A minibinder for Saprolegnia replication factor A protein 3

The target was replication factor A protein 3 from Saprolegnia, the small subunit of a complex that binds single-stranded DNA. The sequence used may represent a single domain.

Target sequence: MAEPAPAPRVNKALMASYVNRTVALVGSMESWTGNSAIVKASDGGLVTVIPAPGADYSSKFVEVIGLVQPDGSLQEFKCTSFGDNFDLGNYDKLVALMHGKFAPMFI

Starting binder, 88 residues: MKTFFELLIELLKELEKEGKLKNVVEEIEKKAENFEDIAKILVEKNNGNGLMIYILFKDFVKKYPDVKIDEEKFRKAAKEIIDELLKQ

In silico complex, binder last:
């Protein structure tokens, strides 16, 4: 059984290139607004995330797999905790490498 | 023919020998039975660097899900990316 290709990993700046596509966004929790989360992406940009029912955003760092909406928000399908100790700046370098020199292997 | 589990362990051995990872190989060989076990050990001993390596490996393997991937090509690409990420 083949698994689907991995969702492209993005920061805030890249999201406009992925409207209506599923992406992986890793970021830090900034706030909870009742029906949405604000996640600071690896480049510092703020992303509004619409959580799936039962999603757990209690960790400081999360990976959100979701659909990029035309308005720039992210509709979550899955949220994974990355805990409280994650180097988001170094992760942004990984995102850049995945979209740059090594894009044929990841995108 | 090696499994992806074996390929990951080989890469981790190389990185530890080069001083780029700390204290993971012996513990992985003793008690790791799956990728999740490796991820826990990597994060415990190396925090974000360990998680970065796991993310890279997992995404790469999912992109190339069959064994047609060239082991040498994988190791070379993974090593180049990790070296770039660990530049100080």
């Amino acid at each position: 059984m083949a698994e689907p290709a991995p969702a492209p990993r993005v920061n805030k700046a890249l999201m406009a290139s992925y409207v209506n596509r599923t992406v992986a966004l890793v970021g830090s929790m900034e706030s909870w607004t009742g029906n949405s989360a604000i996640v600071k992406a690896s480049d510092g940009g703020l992303v509004t995330v619409i959580p799936a029912p039962g999603a757990d955003y209690s960790s400081k760092f999360v990976e959100v797999i979701g659909l990029v909406q035309p308005d720039g928000s992210l509709q979550e399908f899955k949220c994974t905790s990355f805990g409280d100790n994650f180097d988001l700046g170094n992760y942004d370098k990984l995102v850049a490498l995945m979209h740059g020199k090594f894009a044929p292997m990841f995108i | 023919m090696k499994t992806f589990f074996e390929l990951l362990i080989e890469l981790l051995k190389e990185l530890e020998k080069e001083g780029k990872l700390k204290n993971v190989v012996e513990e992985i060989e003793k008690k790791a039975e799956n990728f999740e076990d490796i991820a826990k050990i990597l994060v415990e001993k190396n925090n974000g660097n360990g998680l970065m390596i796991y993310i890279l490996f997992k995404d790469f393997v999912k992109k190339y899900p069959d064994v047609k991937i060239d082991e040498e090509k994988f190791r070379k690409a993974a090593k180049e990316i990790i070296d770039e990420l660990l530049k100080q």

The site on the target was largely hydrophobic, running from Phe82 and Phe86 across helical Tyr91, Leu94 and Leu97 to Phe102, Met105 and Phe106. Pro6 and Arg9 joined it from near the amino terminus. The binder met this surface with its fourth and fifth helices.

All structures and binding outcomes described here came from computation rather than measurement. At each step, a script made mutations in the best binder so far, called the template, and the variant was compared with that template.

1. F60P/K63V changed two residues of binder helix 4. Phe60 had rested against target Met105 and Phe106, while Lys63 had touched both of these and Pro6 and hydrogen-bonded to the backbone of target Ile107. The pair was predicted to destabilize the complex and was dropped. The variant could not be placed reliably on the target. Proline may have distorted the helix, and a valine side chain cannot make lysine's hydrogen bond.

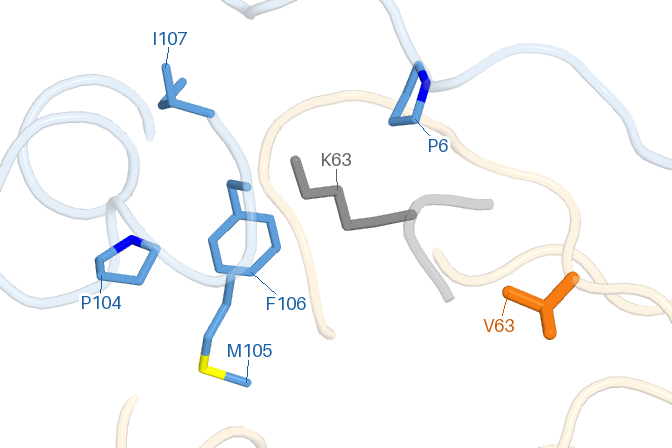
K63V overlaid on the template's pose near target Pro6, Met105, Phe106 and Ile107, with the old side chain gray, the new one orange and target residues blue. These views use one predicted model apiece and draw its polar contacts as dashes; the text follows the consensus of the predictions, so the two can differ.

2. L85G removed a helix 5 side chain that had lain against target Lys93, Leu94 and Leu97. By the model, the variant was less likely to bind, so the starting design remained the template. No dependable binding geometry emerged. Glycine probably left the target's leucines uncovered, and its flexibility may also have frayed the helix.

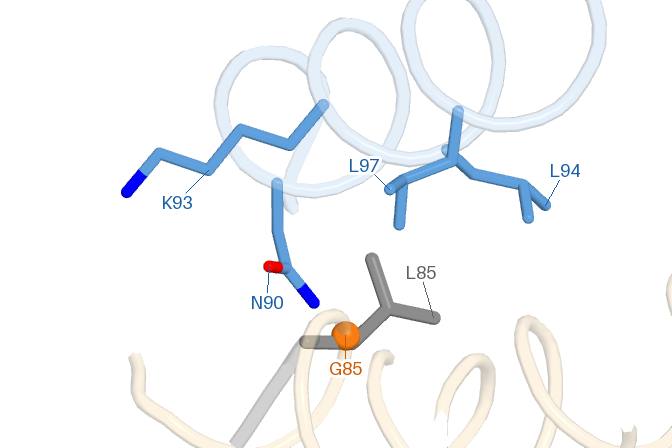
L85G beside target Asn90, Lys93, Leu94 and Leu97.

3. L51F/L85E replaced binder Leu51, which had touched target Phe82 and Phe86, together with Leu85 and its contacts to target Lys93, Leu94 and Leu97. The prediction was a less stable complex, and neither mutation was kept. The binder's placement became uncertain. A carboxylate would plausibly sit poorly against leucines, although crowding by the new ring could also have contributed.

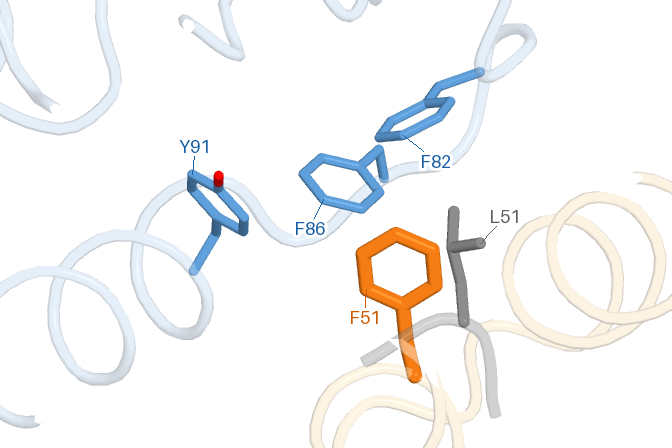
L51F with target Phe82, Phe86 and Tyr91.

4. I81T/E84N put small polar residues into helix 5, where Ile81 had met target Phe102 and Phe106 and Glu84 had met target Leu97. Binding became less likely in the model, and the template stood. There was no trustworthy pose from which to read contacts. One possible reason was that threonine offered the aromatic rings less nonpolar surface.

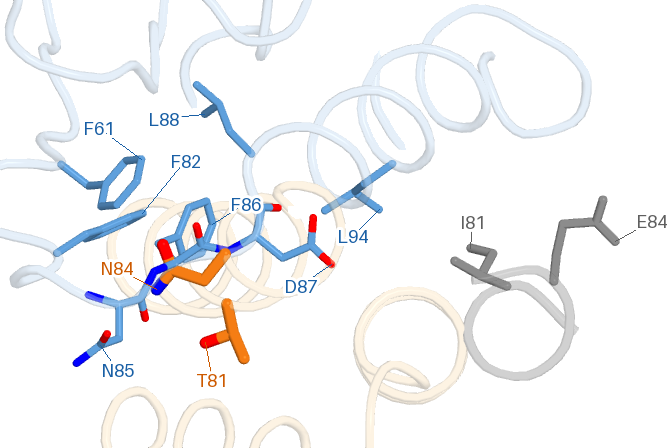
I81T/E84N overlaid on the template's pose, with target residues including Phe82, Phe86 and Leu94.

5. Y64N/E84V altered a binder loop tyrosine that had only grazed target Pro104 and Met105, and the glutamate lying on target Leu97. These mutations were predicted to stabilize the complex, and the variant became the template. Asn64 still brushed Met105, and Val84 kept the Leu97 contact. Elsewhere, binder Val43, Asn46 and Asp59 reached target Phe82, Asn85 and Met98, respectively. The binder may have settled more closely overall, but neither mutation could be credited alone.

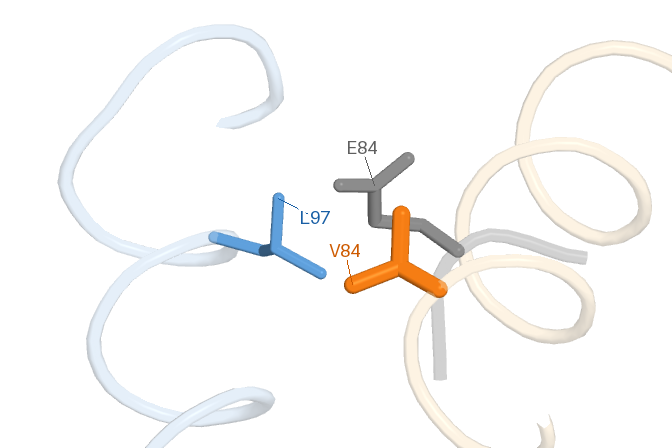
E84V next to target Leu97.

6. N46I/K62L placed hydrophobic residues at binder Asn46, a loop residue touching target Asn85, and Lys62, which lay against target Pro6. The model found this variant less likely to bind, and it was set aside. Leu62 still met Pro6, but Ile46 had no lasting partner. Although binder Asn49 gained a hydrogen bond to target Asn90, contacts with target Phe82, Leu94 and Phe106 were lost elsewhere, which probably outweighed it.

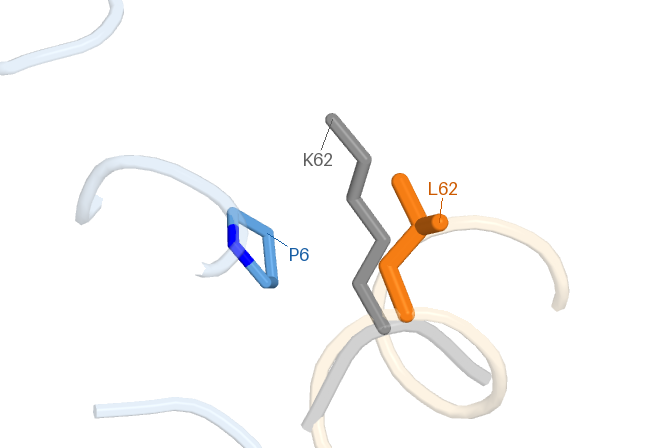
K62L next to target Pro6.

7. F60Y/V84E added a hydroxyl to the binder ring that was touching target Met105, and restored glutamate opposite target Leu97. A more stable complex was predicted, and both mutations were carried forward. Tyr60 reached target Phe106 as well as Met105, while Glu84 only skimmed Leu97. Binder Leu56 gained contact with target Leu94, and binder Lys58 formed a salt bridge with target Glu63, despite approaching the like-charged Arg9. These gains apparently offset the loss of binder Asp59's contact with Phe106 and of a backbone hydrogen bond between binder Leu85 and target Asn90.

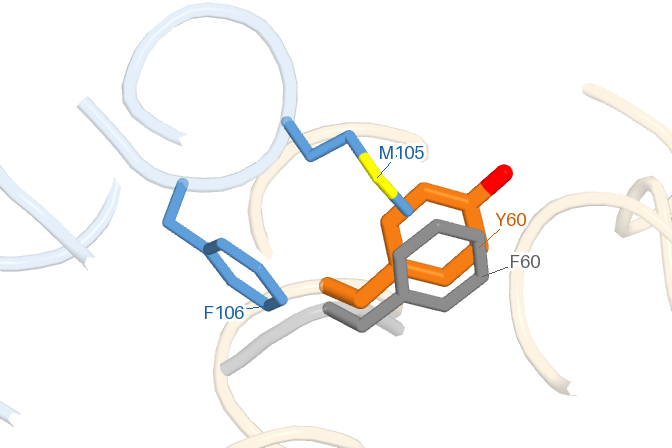
F60Y with target Met105 and Phe106.

8. M52A/K73A shortened binder Met52, which had nestled among target Phe86, Asn90 and Tyr91, and binder Lys73, which had leaned on target Met105. The variant was far less likely to bind, by the model, and was discarded. Ala52 made only glancing contact with target Leu94, as did Ala73 with Met105, and the salt bridge to target Glu63 disappeared. A cavity left by the methionine seemed the likeliest cause, though that mutation was not tested alone.

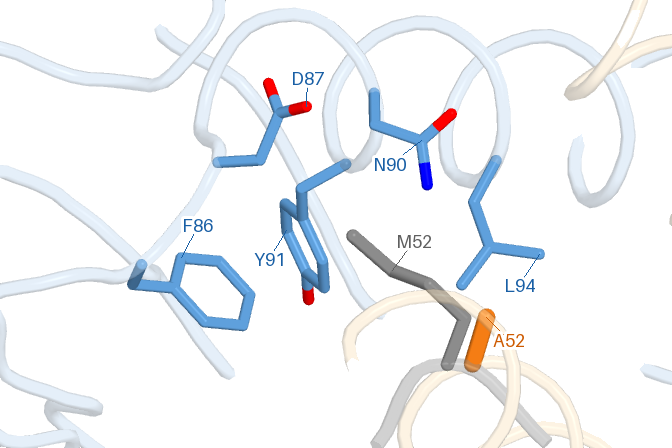
M52A among target Phe86, Asn90, Tyr91 and Leu94.

9. K58M/A77E exchanged the binder lysine near target Glu63 and Arg9, and the alanine that fitted against target Phe102 and Met105. Together they were predicted to destabilize the complex, leaving the template unchanged. Met58 made no persistent contact, and Glu77 retained Met105 but not Phe102. Losing the salt bridge to Glu63 and bringing a charge to a nonpolar patch may have cost more than was saved by relieving repulsion from Arg9.

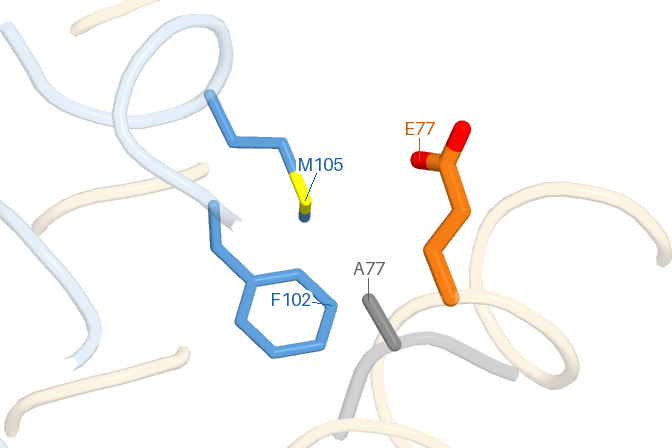
A77E beside target Phe102 and Met105.

10. I55W/Y60V enlarged one helix 4 residue and shrank another. Ile55 had contacted target Arg9, Phe82 and Tyr91, and Tyr60 had covered target Met105 and Phe106. The predicted destabilization was large, and the variant was rejected. The model found no convincing arrangement of the two proteins. Tryptophan may have been too bulky for its place, valine too short for its own, or both.

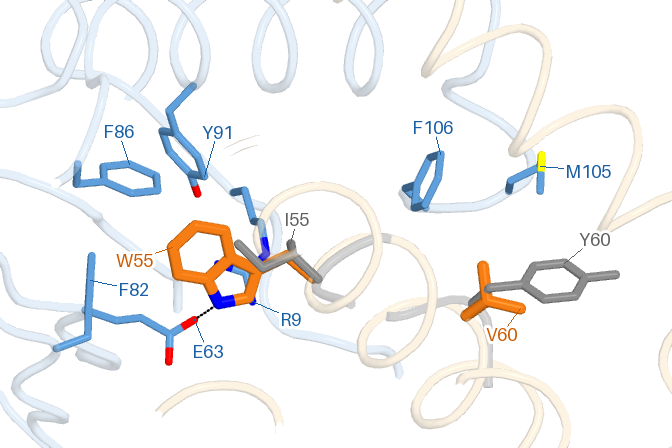
I55W/Y60V with target Arg9, Phe82, Tyr91, Met105 and Phe106.

11. D59Y replaced a binder aspartate that had formed a salt bridge with target Arg9 and touched target Met98. This single mutation made binding much less likely in the model and was not retained. Yet Tyr59 contacted target Pro6, Arg9, Met98 and Phe106, and hydrogen-bonded to Arg9 and the backbone of target Ala7. The Arg9 salt bridge was gone, as were those from binder Lys58 and Glu80 to target Glu63 and Lys101. Broader contact apparently could not replace charge pairing.

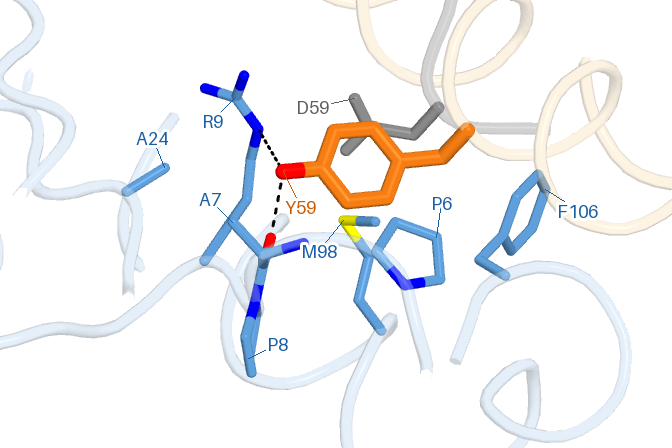
D59Y among target Pro6, Ala7, Arg9, Met98 and Phe106.

12. I55E/K63Y changed binder Ile55, seated against target Arg9, Phe82 and Tyr91, and binder Lys63, which spanned target Pro6, Met105 and Phe106 and hydrogen-bonded to the Ile107 backbone. The complex was predicted to be far less stable, and the template was kept. No reliable docking geometry remained. Glutamate may have been costly to bury even near an arginine, and tyrosine may not have reproduced lysine's flexible reach.

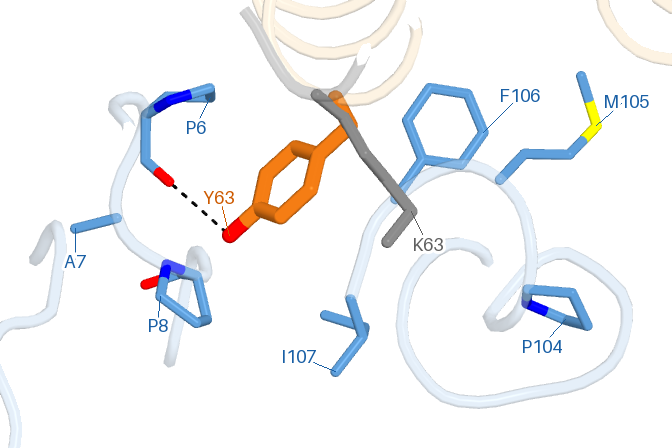
K63Y near target Pro6, Met105, Phe106 and Ile107.

13. L51Y/E84D substituted the binder leucine on target Phe82 and Phe86, and shortened the glutamate that skimmed target Leu97. By the model, the likelihood of binding fell sharply, so neither mutation went forward. Both new residues kept their predecessors' partners, but binder Asn46 lost target Asn85 and binder Ile55 lost Phe82. The larger ring may have wedged its neighbors away from the surface.

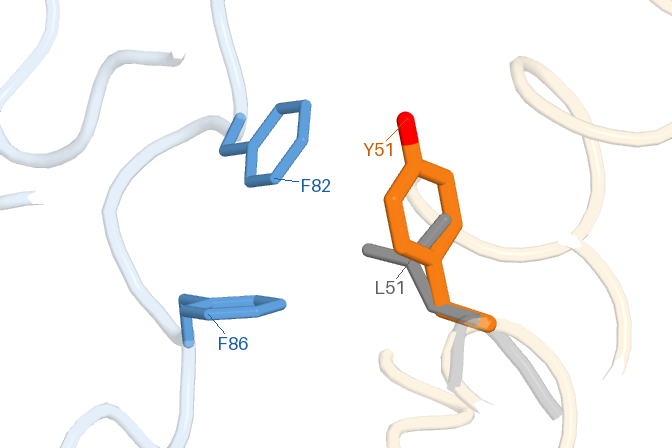
L51Y against target Phe82 and Phe86.

14. L21I/N49L involved binder Leu21, a loop residue with no regular target contact, and Asn49 of helix 4, which lightly touched target Asn90. The variant was more likely to bind, by the model, and became the template. Ile21 remained off the interface and Leu49 only brushed Asn90, so the contacts did not explain the gain. Leucine favors helices more than asparagine does and might have steadied helix 4.

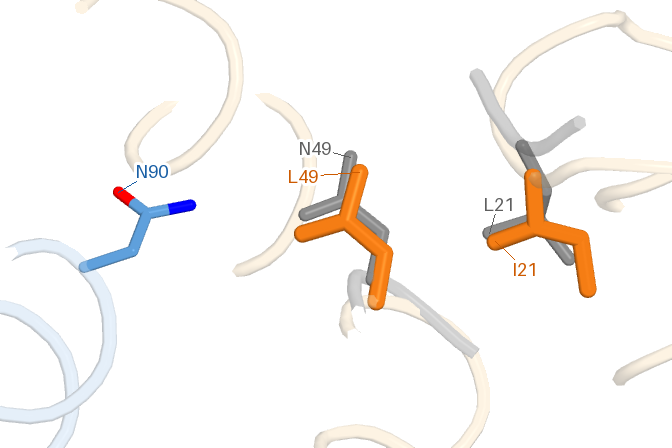
L21I/N49L with target Asn90.

15. L49I/E84R changed the binder leucine grazing target Asn90 and reversed the charge of the residue resting on target Leu97. Predicted stability was essentially unchanged, and the template stayed. Ile49 and Arg84 kept those contacts, with the arginine also nearing the like-charged target Lys101, while binder Asp59 gained contact with target Pro6. Both mutated positions seemed tolerant, unless opposing effects had canceled.

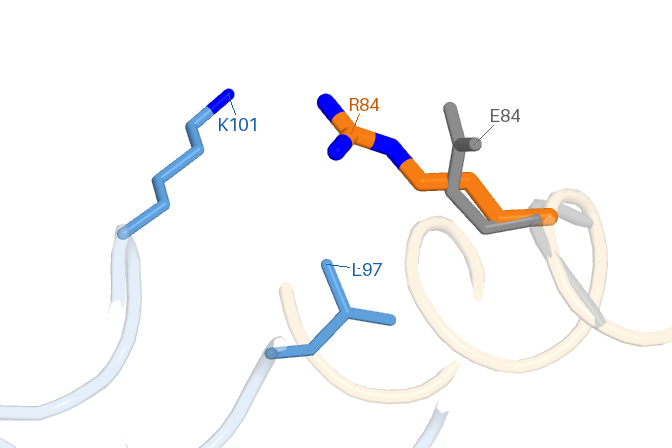
E84R near target Leu97 and Lys101.

16. I81M lengthened the helix 5 side chain lying against target Leu97 and Phe102. It was predicted to destabilize the complex greatly and was dropped. Met81 kept both partners and added target Phe106. Other contacts formed too, but binder Leu56, Lys73 and Phe74 lost target Met98, Met105 and Phe106, respectively. The longer, more flexible chain probably disturbed a close fit that the branched isoleucine had supported.

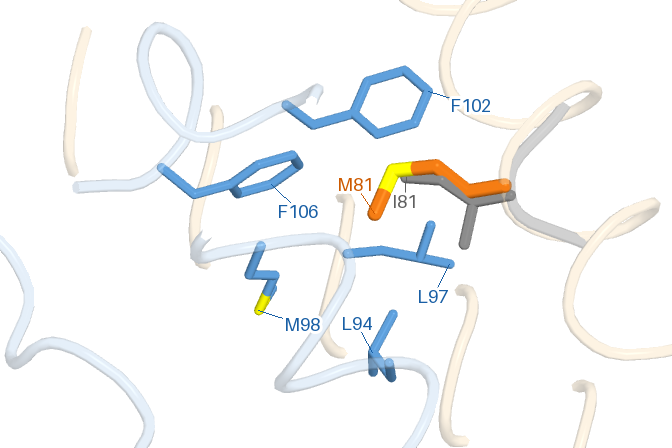
I81M among target Leu94, Leu97, Met98, Phe102 and Phe106.

17. E80Q/L85V neutralized binder Glu80, which had paired with target Lys101 and touched Phe102, and trimmed binder Leu85, which had met target Asn90, Lys93 and Leu94. The model made binding less likely, and the template was retained. Gln80 kept Phe102, while binder Glu84 took over the salt bridge. Val85 no longer reached Leu94, and binder Met52 lost target Phe86, suggesting that poorer hydrophobic packing contributed.

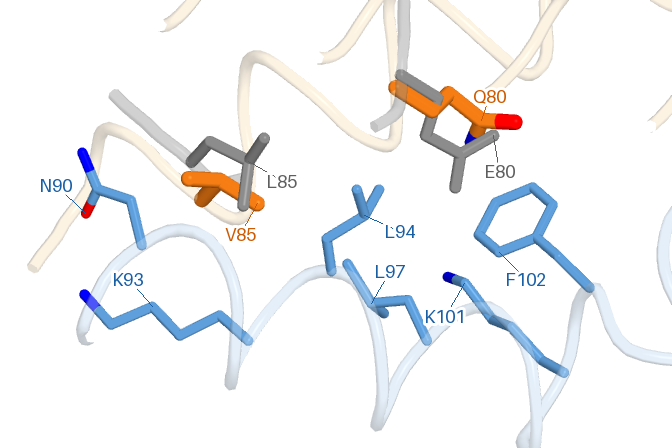
E80Q/L85V with target Asn90, Lys93, Leu94, Lys101 and Phe102.

18. F4L replaced a phenylalanine in binder helix 1 that had no sustained contact with the target. The mutation was predicted to stabilize the complex and was adopted. Leu4 likewise stayed clear of the target, so the contacts offered no explanation. An effect on the binder's own fold was possible.

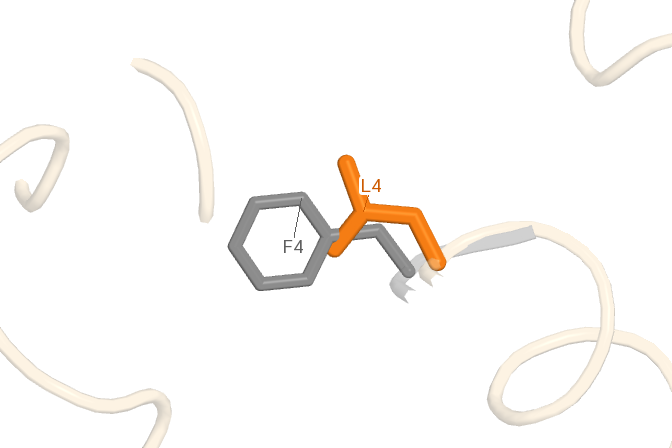
F4L, with no target residue near enough to be drawn.

The best design was the product of step 18, carrying F4L/L21I/N49L/F60Y/Y64N, with position 84 back at its original glutamate. By the model, it was far more likely to bind than the starting design, and its interface was predicted with confidence.

Final binder: MKTLFELLIELLKELEKEGKIKNVVEEIEKKAENFEDIAKILVEKNNGLGLMIYILFKDYVKKNPDVKIDEEKFRKAAKEIIDELLKQ

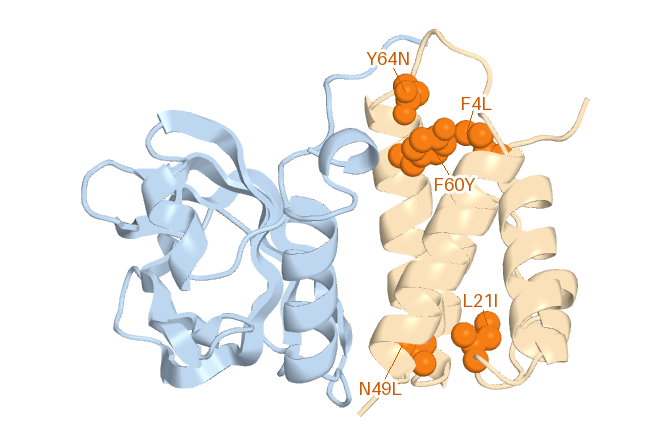
The final complex, with the target pale blue, the binder pale orange and side chains that differ from the start shown as orange spheres.

The predictions favored a binder with a closely fitted hydrophobic face. On helix 4, this meant aliphatic Leu51 and Ile55 and a long Met52 over the target's Phe82, Phe86 and Tyr91 patch, with an aromatic residue at position 60, tyrosine in the best design, against target Met105 and Phe106. On helix 5, it meant small Ala77, branched Ile81 and full-length Leu85 along the surface around target Leu94, Leu97 and Phe102. Around this face, acidic Asp59 and Glu80 of the binder paired with target Arg9 and Lys101, and binder Lys63 reached the backbone of target Ile107.

The evidence was clearest for binder Asp59, Ile81 and Leu85, each mutated alone, while the other preferences rested on paired mutations. The predictions disfavored truncating the hydrophobic anchors, making them polar, crowding positions 51 and 55 with rings, putting proline in helix 4, or trading the Arg9 salt bridge for more contact. They favored keeping that core intact, and left room for variation at peripheral binder positions such as 49, 64 and 84 and away from the interface.